Side-chain replacements in a minibinder against a DUF2461 protein

Target, a DUF2461 domain-containing protein from Sphingobacteriaceae: MIASSTLTFLKSVAENNNREWFQDHKSEYTAARENVLDFTGKVIKGLARFDPSIPSDLPAKDCVMRIYRDIRFSKDKSPLKTNFGIAISSAGKNFKGPGYYVHIKPGECFIAGGSWFPPADELKSIRQEIDYNAEDWHRVIDDPEFVSLFGRPDTEGKLRTAPKGYTPDHPEIEFLKLKSFTMLRKVSERDLTSDESVEYVTGMFEKLYPFMLFLRNAIS

Starting minibinder, 89 residues: SKAERLAELLKEKADNEIVELLAALINDALGEEELVDPVVTEEGYTLTEEQAEQVLKAVENPDKFEHVLDFHATDEQKETVYKILEEVA

Modelled complex:
């Protein structure tokens, strides 16, 4: 489970976002990071039970994002992120293809999965799969339980016009115009701090798995 | 121009994975444009000056640029990208 002290630490970072404060509170960061690593390891083992693309021995450290920002070009010069991010795919956070994500931020926790701004070749492959296998696509995304849990695919960065090779009147045009294929579920801090948090998160990801599988089959 | 400079630096300092990564970032920043593929040459992947201009436009939203890099790039690849961009600036 995520410890309440991990969330308290992130709130303190948001209120004291400077290098001097962080150096003085490094032991609290280390404790928070170790908590996130422990949680991540348990989620990986839960995912491996139903998703054969996820090795049960995938190192948790390869899935936990860095707390440091790169501010060289940013107007906001705060040196630290105010969240922990956990990104799980076949080889950790850097692997191409669909992945699972847990966002740990006070008041803004969520889980997600899919292909977030995939490379152009993967995006083209996903569009072809939706075009060719629209019935299979709708069997996943229109399932009443799936919709109840995850809603509709995220529309961030959606094209204004039809992508090349498709007409504006294509039956699936709403989905073909997407640049990412991700489902998101907002969760409470209690969902993550509960004794059942790992079971909750992995259970939600198991319900997401048909969507993940559709995307993996598209890019294979 | 900065776009010409970036295109030259990419030929000199970027491997194929970095060029693919920058093409992905262009696609993120350009809501109305078609997807960008790297140009494939005998010597590897590269970007045109027009595509390099699109990378520079993507960097105008630097927090999103970093966020996308966090998901897709190793720490080493991120550092290479940022050093190239610093040389252009």
């Amino acid at each position: 489970m995520i410890a309440s002290s991990t969330l308290t630490f992130l709130k303190s970072v948001a209120e004291n976002n400077n290098r001097e404060w962080f150096q003085d509170h490094k032991s609290e960061y280390t404790a928070a990071r170790e908590n996130v690593l422990d949680f991540t390891g348990k989620v990986i083992k839960g995912l491996a039970r139903f998703d054969p693309s996820i090795p049960s021995d995938l190192p948790a450290k390869d899935c936990v994002m860095r707390i440091y920002r790169d501010i060289r070009f940013s107007k906001d010069k705060s040196p630290l992120k105010t969240n922990f991010g956990i990104a799980i795919s076949s080889a950790g956070k850097n692997f191409k293809g669909p992945g699972y994500y847990v966002h740990i931020k006070p008041g803004e926790c969520f889980i997600a999965g899919g292909s977030w701004f995939p490379p152009a070749d993967e995006l083209k492959s996903i569009r072809q799969e939706i075009d060719y296998n629209a019935e299979d696509w709708h069997r996943v995304i229109d399932d009443p339980e799936f919709v109840s849990l995850f809603g509709r695919p995220d529309t961030e960065g959606k094209l204004r016009t039809a992508p090349k090779g498709y007409t504006p009147d294509h039956p699936e045009i709403e989905f073909l115009k997407l640049k990412s294929f991700t489902m998101l579920r907002k969760v409470s801090e209690r969902d993550l701090t509960s004794d059942e948090s790992v079971e909750y998160v992995t259970g939600m990801f198991e319900k997401l798995y048909p969507f993940m599988l559709f995307l993996r089959n598209a890019i294979s | 121009s900065k776009a010409e400079r970036l295109a030259e630096l990419l030929k000199e300092k970027a491997d194929n994975e970095i060029v693919e990564l920058l093409a992905a970032l262009i696609n993120d920043a350009l809501g109305e444009e078609e997807l960008v593929d790297p140009v494939v040459t005998e010597e590897g992947y590269t970007l045109t000056e027009e595509q390099a201009e699109q990378v520079l436009k993507a960097v105008e939203n630097p927090d999103k640029f970093e966020h996308v890099l966090d998901f897709h790039a190793t720490d080493e690849q991120k550092e290479t990208v940022y050093k190239i961009l610093e040389e252009v600036a």

The site lay mostly on target loops. Binder helices 4 and 5 faced the stretch from Met65 to Ser74, which mixed charged side chains with the ring of Phe73. Helices 2 and 4 met target Trp116 and Phe117, while the end of helix 2 and the following loop reached target Arg160 and Lys179. All complexes were computed models, and the outcomes drawn from them were predictions rather than measurements. Each candidate was made from and compared with the reference, the best design up to that point.

The first candidate, D75A, replaced a helix 5 aspartate that only grazed target Arg66. The predicted effect was neutral, and the starting design remained the reference. Ala75 made no lasting contact, suggesting that this position contributed little.

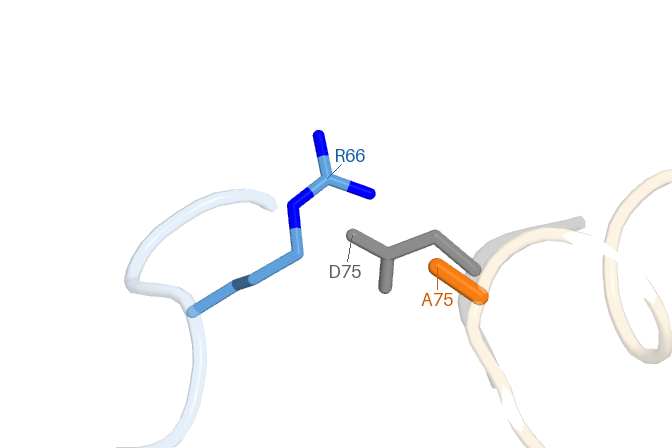
D75A near target Arg66, with the old side chain gray, the new one orange and target residues blue. In every panel, a dashed line is a polar contact in that particular model; only those that persist from model to model count as bonds in the text.

E79R reversed the charge of a helix 5 glutamate that formed a salt bridge with target Arg72 but also lay near target Asp70. The predicted effect was negative. The binder could not be placed reliably, though turning an attraction to Arg72 into repulsion was a plausible cause.

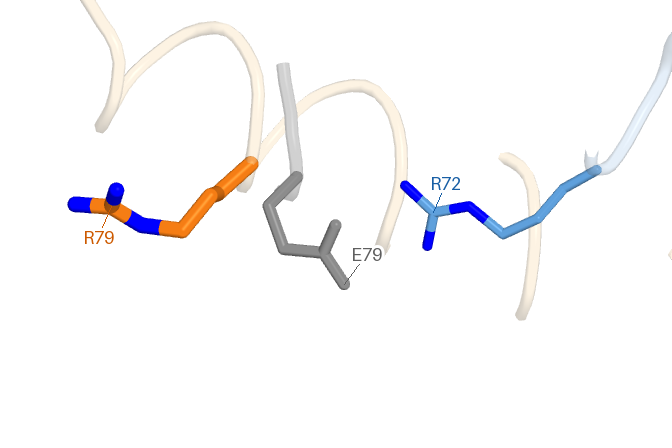
E79R beside target Arg72.

E79L exchanged the same partner of target Arg72 for a hydrophobic residue. Here too the predicted effect was negative, and the binding geometry was uncertain. Since leucine brought no charge repulsion, the missing carboxylate seemed the common factor.

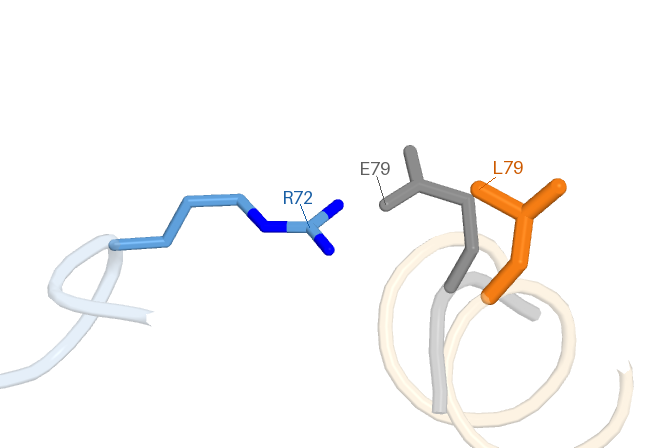
E79L beside target Arg72.

N27W/D70W introduced two tryptophans. In helix 2, the backbone of Asn27 had hydrogen-bonded to target Lys179; in helix 4, binder Asp70 had touched target Met65 and paired with Lys81. The predicted effect was strongly negative. No dependable model emerged. Added bulk or the lost salt bridge might have been responsible, but neither replacement could be singled out.

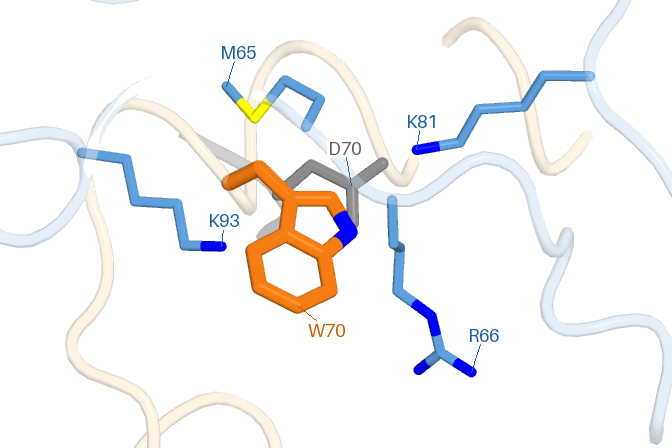
D70W among target Met65, Arg66, Lys81 and Lys93.

H67P replaced a helix 4 histidine resting against target Trp116. The predicted effect was neutral, so it was not kept. Pro67 scarcely reached the tryptophan, and binder Asp63 and Lys64 lost their polar links to target Arg69, Ser74 and Glu156. The contacts did not explain this tolerance, especially as proline usually strains a helix.

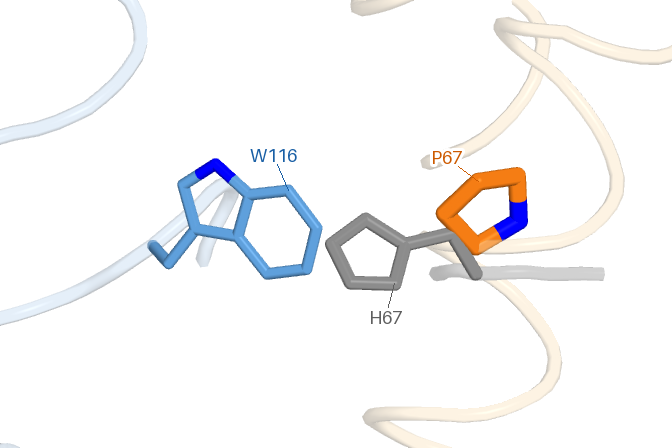
H67P next to target Trp116.

A24Q lengthened a helix 2 alanine that just brushed target Pro119. The predicted effect was positive, and this candidate became the reference. Gln24 hydrogen-bonded to the backbone of target Phe117 and lay along Pro118 and Pro119, probably helping because it could span the gap and satisfy an exposed backbone group. Elsewhere, the backbone of binder Ala73 bonded to target Asn94, while binder Lys64 lost its salt bridge.

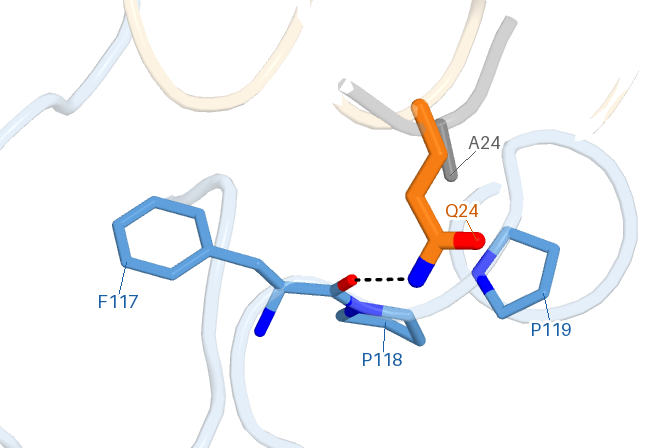
A24Q with target Phe117, Pro118 and Pro119.

F71H altered a helix 4 residue whose ring touched target Met65, Ala87 and Trp116 and whose backbone bonded to Asn94. Its predicted effect was negative. His71 kept Met65 and met target Tyr101 but lost the other partners. A smaller, more polar ring apparently suited this hydrophobic patch less well.

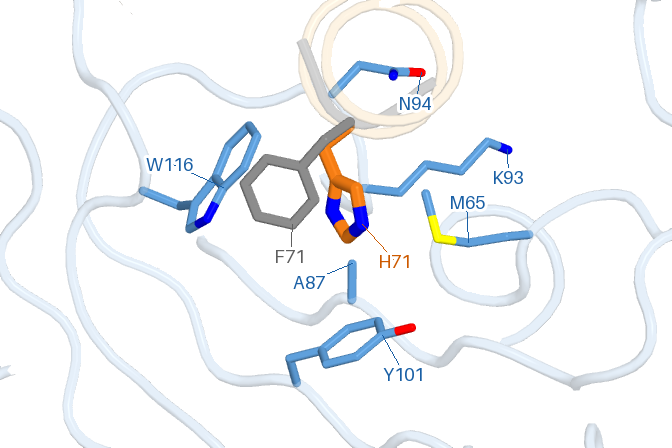
F71H among target Met65, Ala87, Asn94, Tyr101 and Trp116.

D28Y/K78R changed a helix 2 aspartate lying against target Phe117 and a helix 5 lysine in marginal contact with target Asp70. Together they had a positive predicted effect, and both entered the reference. Tyr28 spread across target Trp116, Phe117 and Glu156, while Arg78 formed a salt bridge with target Asp70, close to the like charge of Arg66. Either the aromatic contact or the ion pair could have accounted for the gain.

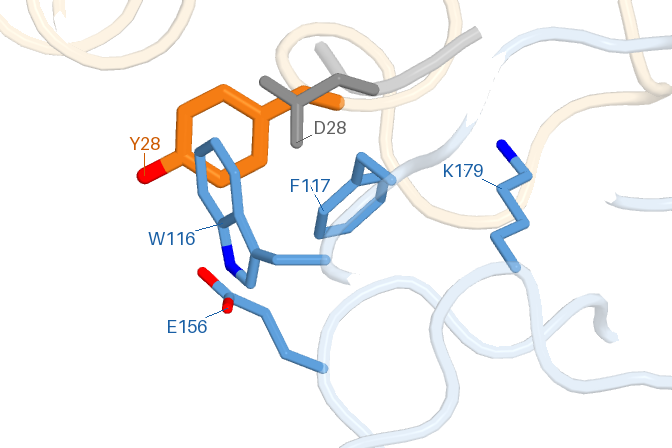
D28Y with target Trp116, Phe117, Glu156 and Lys179.

D70I removed the binder's helix 4 salt bridge to target Lys81. The predicted effect was negative. Ile70 leaned on target Met65, and binder His67 and Val68 reached target Phe117, but binder Tyr28 parted from Trp116 and Asp63 from Arg69. The added hydrophobic contact seemingly could not repay the lost ion pairs.

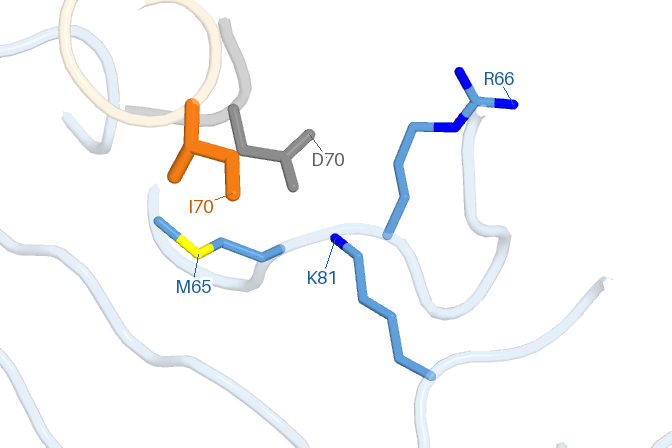
D70I near target Met65, Arg66 and Lys81.

R78Q took the charge off the helix 5 arginine that paired with target Asp70 and sat near Arg66. With a neutral predicted effect, Arg78 stayed. Gln78 hardly touched that aspartate, so the salt bridge looked dispensable, which pointed indirectly to Tyr28 as the main source of the earlier gain.

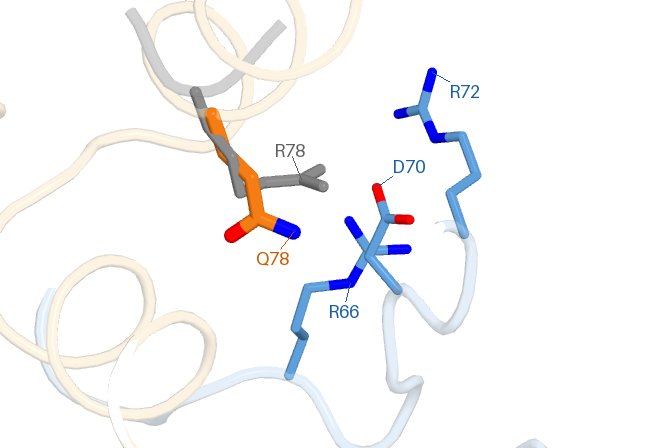
R78Q with target Arg66, Asp70 and Arg72.

E32D shortened a loop glutamate that lay along target Arg160 in a salt bridge. The predicted effect was neutral, and the reference stood. Asp32 lost that pairing and only skimmed target Leu159 and Lys179, suggesting that the bridge was worth little.

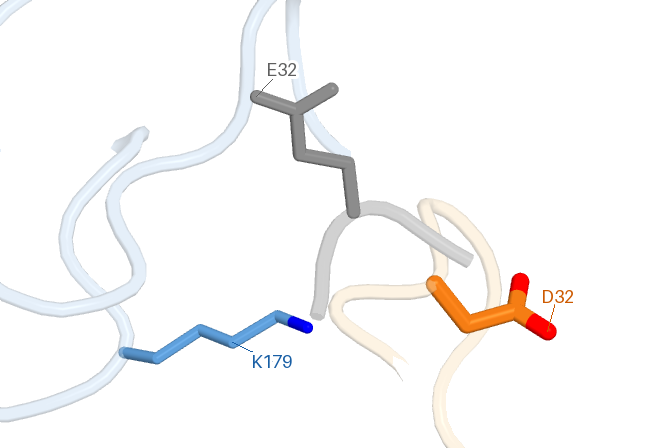
E32D near target Lys179, with the old binder laid onto the new pose.

E86D trimmed a helix 5 glutamate that by then had only faint contact with target Arg72 and Phe73. This was also predicted to be neutral and was not retained. Asp86 had no consistent partner, as might be expected at the rim of an interface.

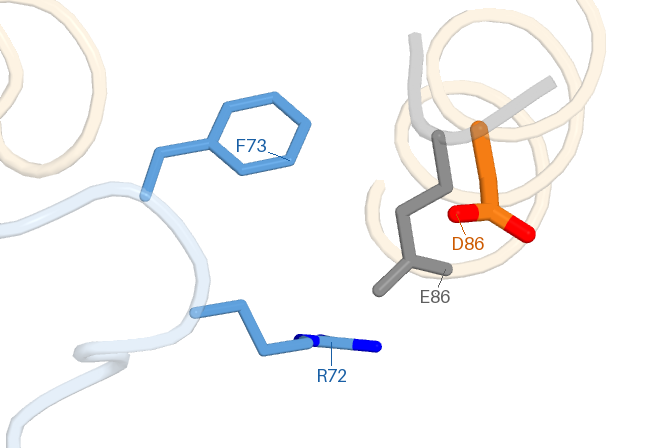
E86D beside target Arg72 and Phe73.

E20R reversed a helix 2 charge that paired with target Lys96 but sat close to Asp121. The predicted effect was neutral, leaving Glu20 in place. Arg20 touched target Pro119 and now faced a like charge in Lys96, so one repulsion had probably been traded for another.

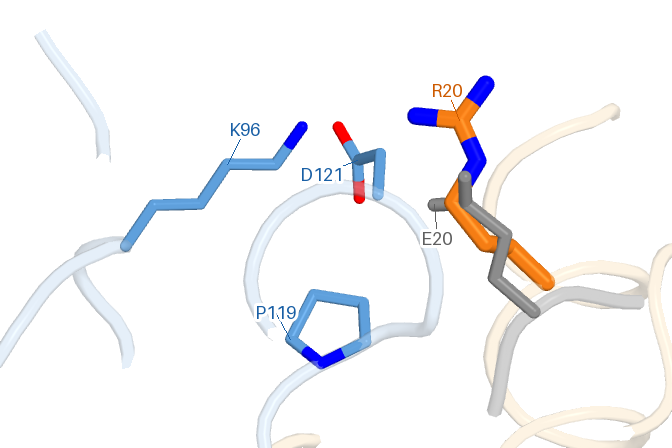
E20R with target Lys96, Pro119 and Asp121.

L35V put a shorter, beta-branched side chain at a loop position touching target Leu123 and Lys179. A positive predicted effect made this the new reference. Val35 kept both partners and added target Leu159, while binder Asp37 settled against target Ala120 and binder Phe65 against Phe73. The compact valine may have let the loop sit more snugly.

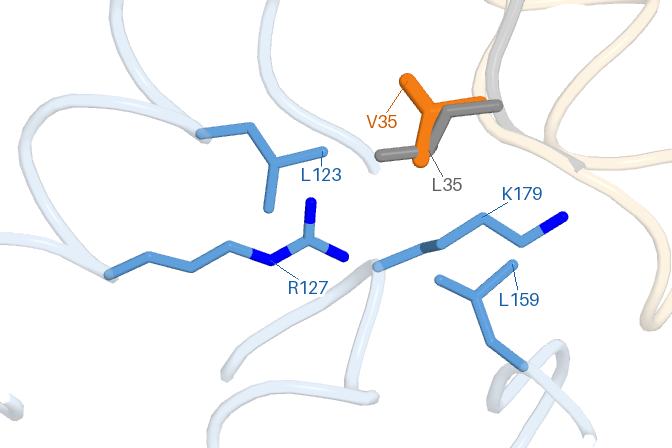
L35V among target Leu123, Arg127, Leu159 and Lys179.

E32D was then made in the Val35 background, where Glu32 still paired with target Arg160. Again the predicted effect was neutral, and Glu32 stayed. Asp32 only grazed target Leu159, but binder Glu33 took over the salt bridge, so neighboring acids seemed able to cover for one another.

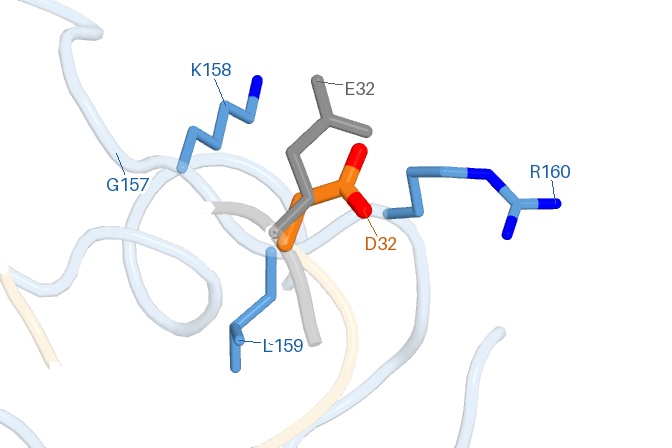
E32D along target Gly157, Lys158, Leu159 and Arg160.

E79Q swapped the helix 5 carboxylate facing target Arg72 for an amide of similar size. The predicted effect was negative. Gln79 still hydrogen-bonded to Arg72, but binder Phe65 and Glu86 slipped off target Phe73, and Asp37 off Ala120. Taken with the arginine and leucine candidates, this implied that position 79 needed the negative charge itself.

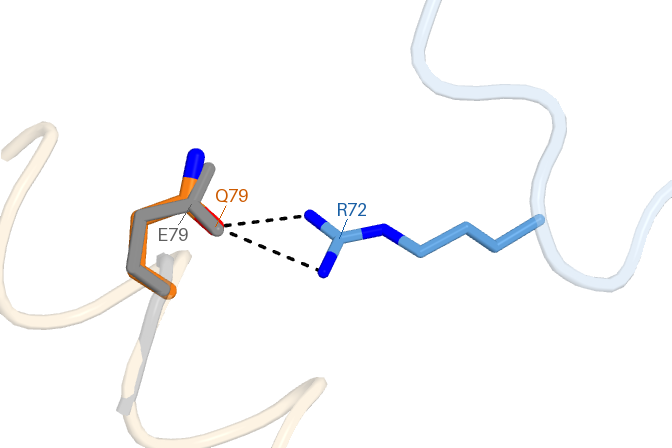
E79Q beside target Arg72.

F65L replaced a helix 4 ring that lay against target Phe73. The predicted effect was positive, and Leu65 joined the reference. It touched the same phenylalanine, while binder Glu34 gained contact with target Lys164. Leucine's shape or greater helix propensity may have helped, but the contacts gave no clear reason.

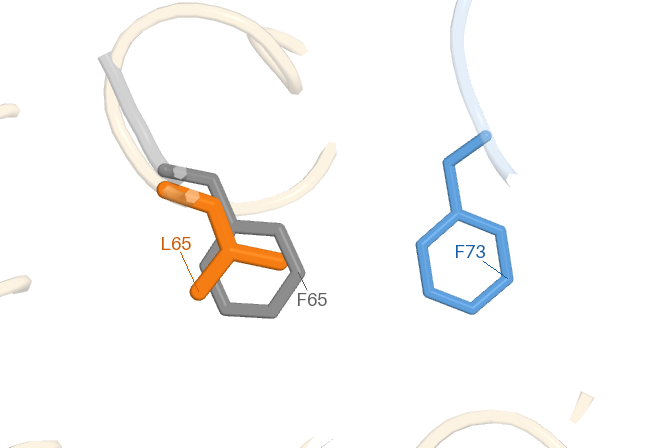
F65L next to target Phe73.

E66K reversed the charge of a helix 4 glutamate that rested on target Arg69 and Asp70 and hydrogen-bonded to the latter's backbone. The replacement had a negative predicted effect. Lys66 kept the backbone bond and added one to target Ser74, but binder Leu65 and Glu34 lost their contacts. Repulsion from target Arg69 probably outweighed the extra hydrogen bond.

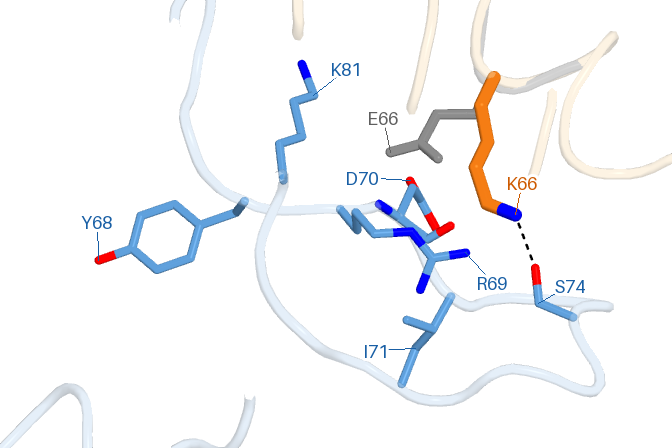
E66K among target Arg69, Asp70, Ser74 and Lys81.

The best design overall carried A24Q/D28Y/L35V/F65L/K78R, whose combined predicted effect relative to the start was strongly positive. Its interface was modeled with confidence.

Final sequence: SKAERLAELLKEKADNEIVELLAQLINYALGEEEVVDPVVTEEGYTLTEEQAEQVLKAVENPDKLEHVLDFHATDEQRETVYKILEEVA

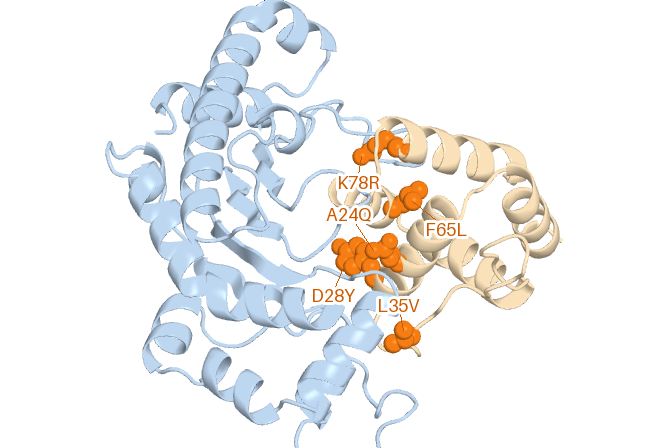
The final complex, with the target pale blue, the binder pale orange and side chains that differ from the start as orange spheres.

Against this target, the predictions favored a binder that covered the hydrophobic loop surfaces and set acids opposite particular basic residues. Along target Trp116 to Pro119, that meant a glutamine at binder position 24 to reach the backbone, phenylalanine at 71 and probably tyrosine at 28, although the last was never tested alone. Smaller aliphatic residues were preferred at two other binder positions: valine at 35, against target Leu123 and Leu159, and leucine at 65, which joined binder Val59, Pro62, Tyr82 and Leu85 around target Phe73.

The favored acids were binder Glu66, Asp70 and Glu79, facing target Arg69, Lys81 and Arg72 respectively. The predictions argued against lysine at 66, a hydrophobic residue at 70, histidine at 71 and loss of the charge at 79. Binder positions 20, 32, 67, 75, 78 and 86 tolerated the replacements tried, even where these removed a modeled salt bridge.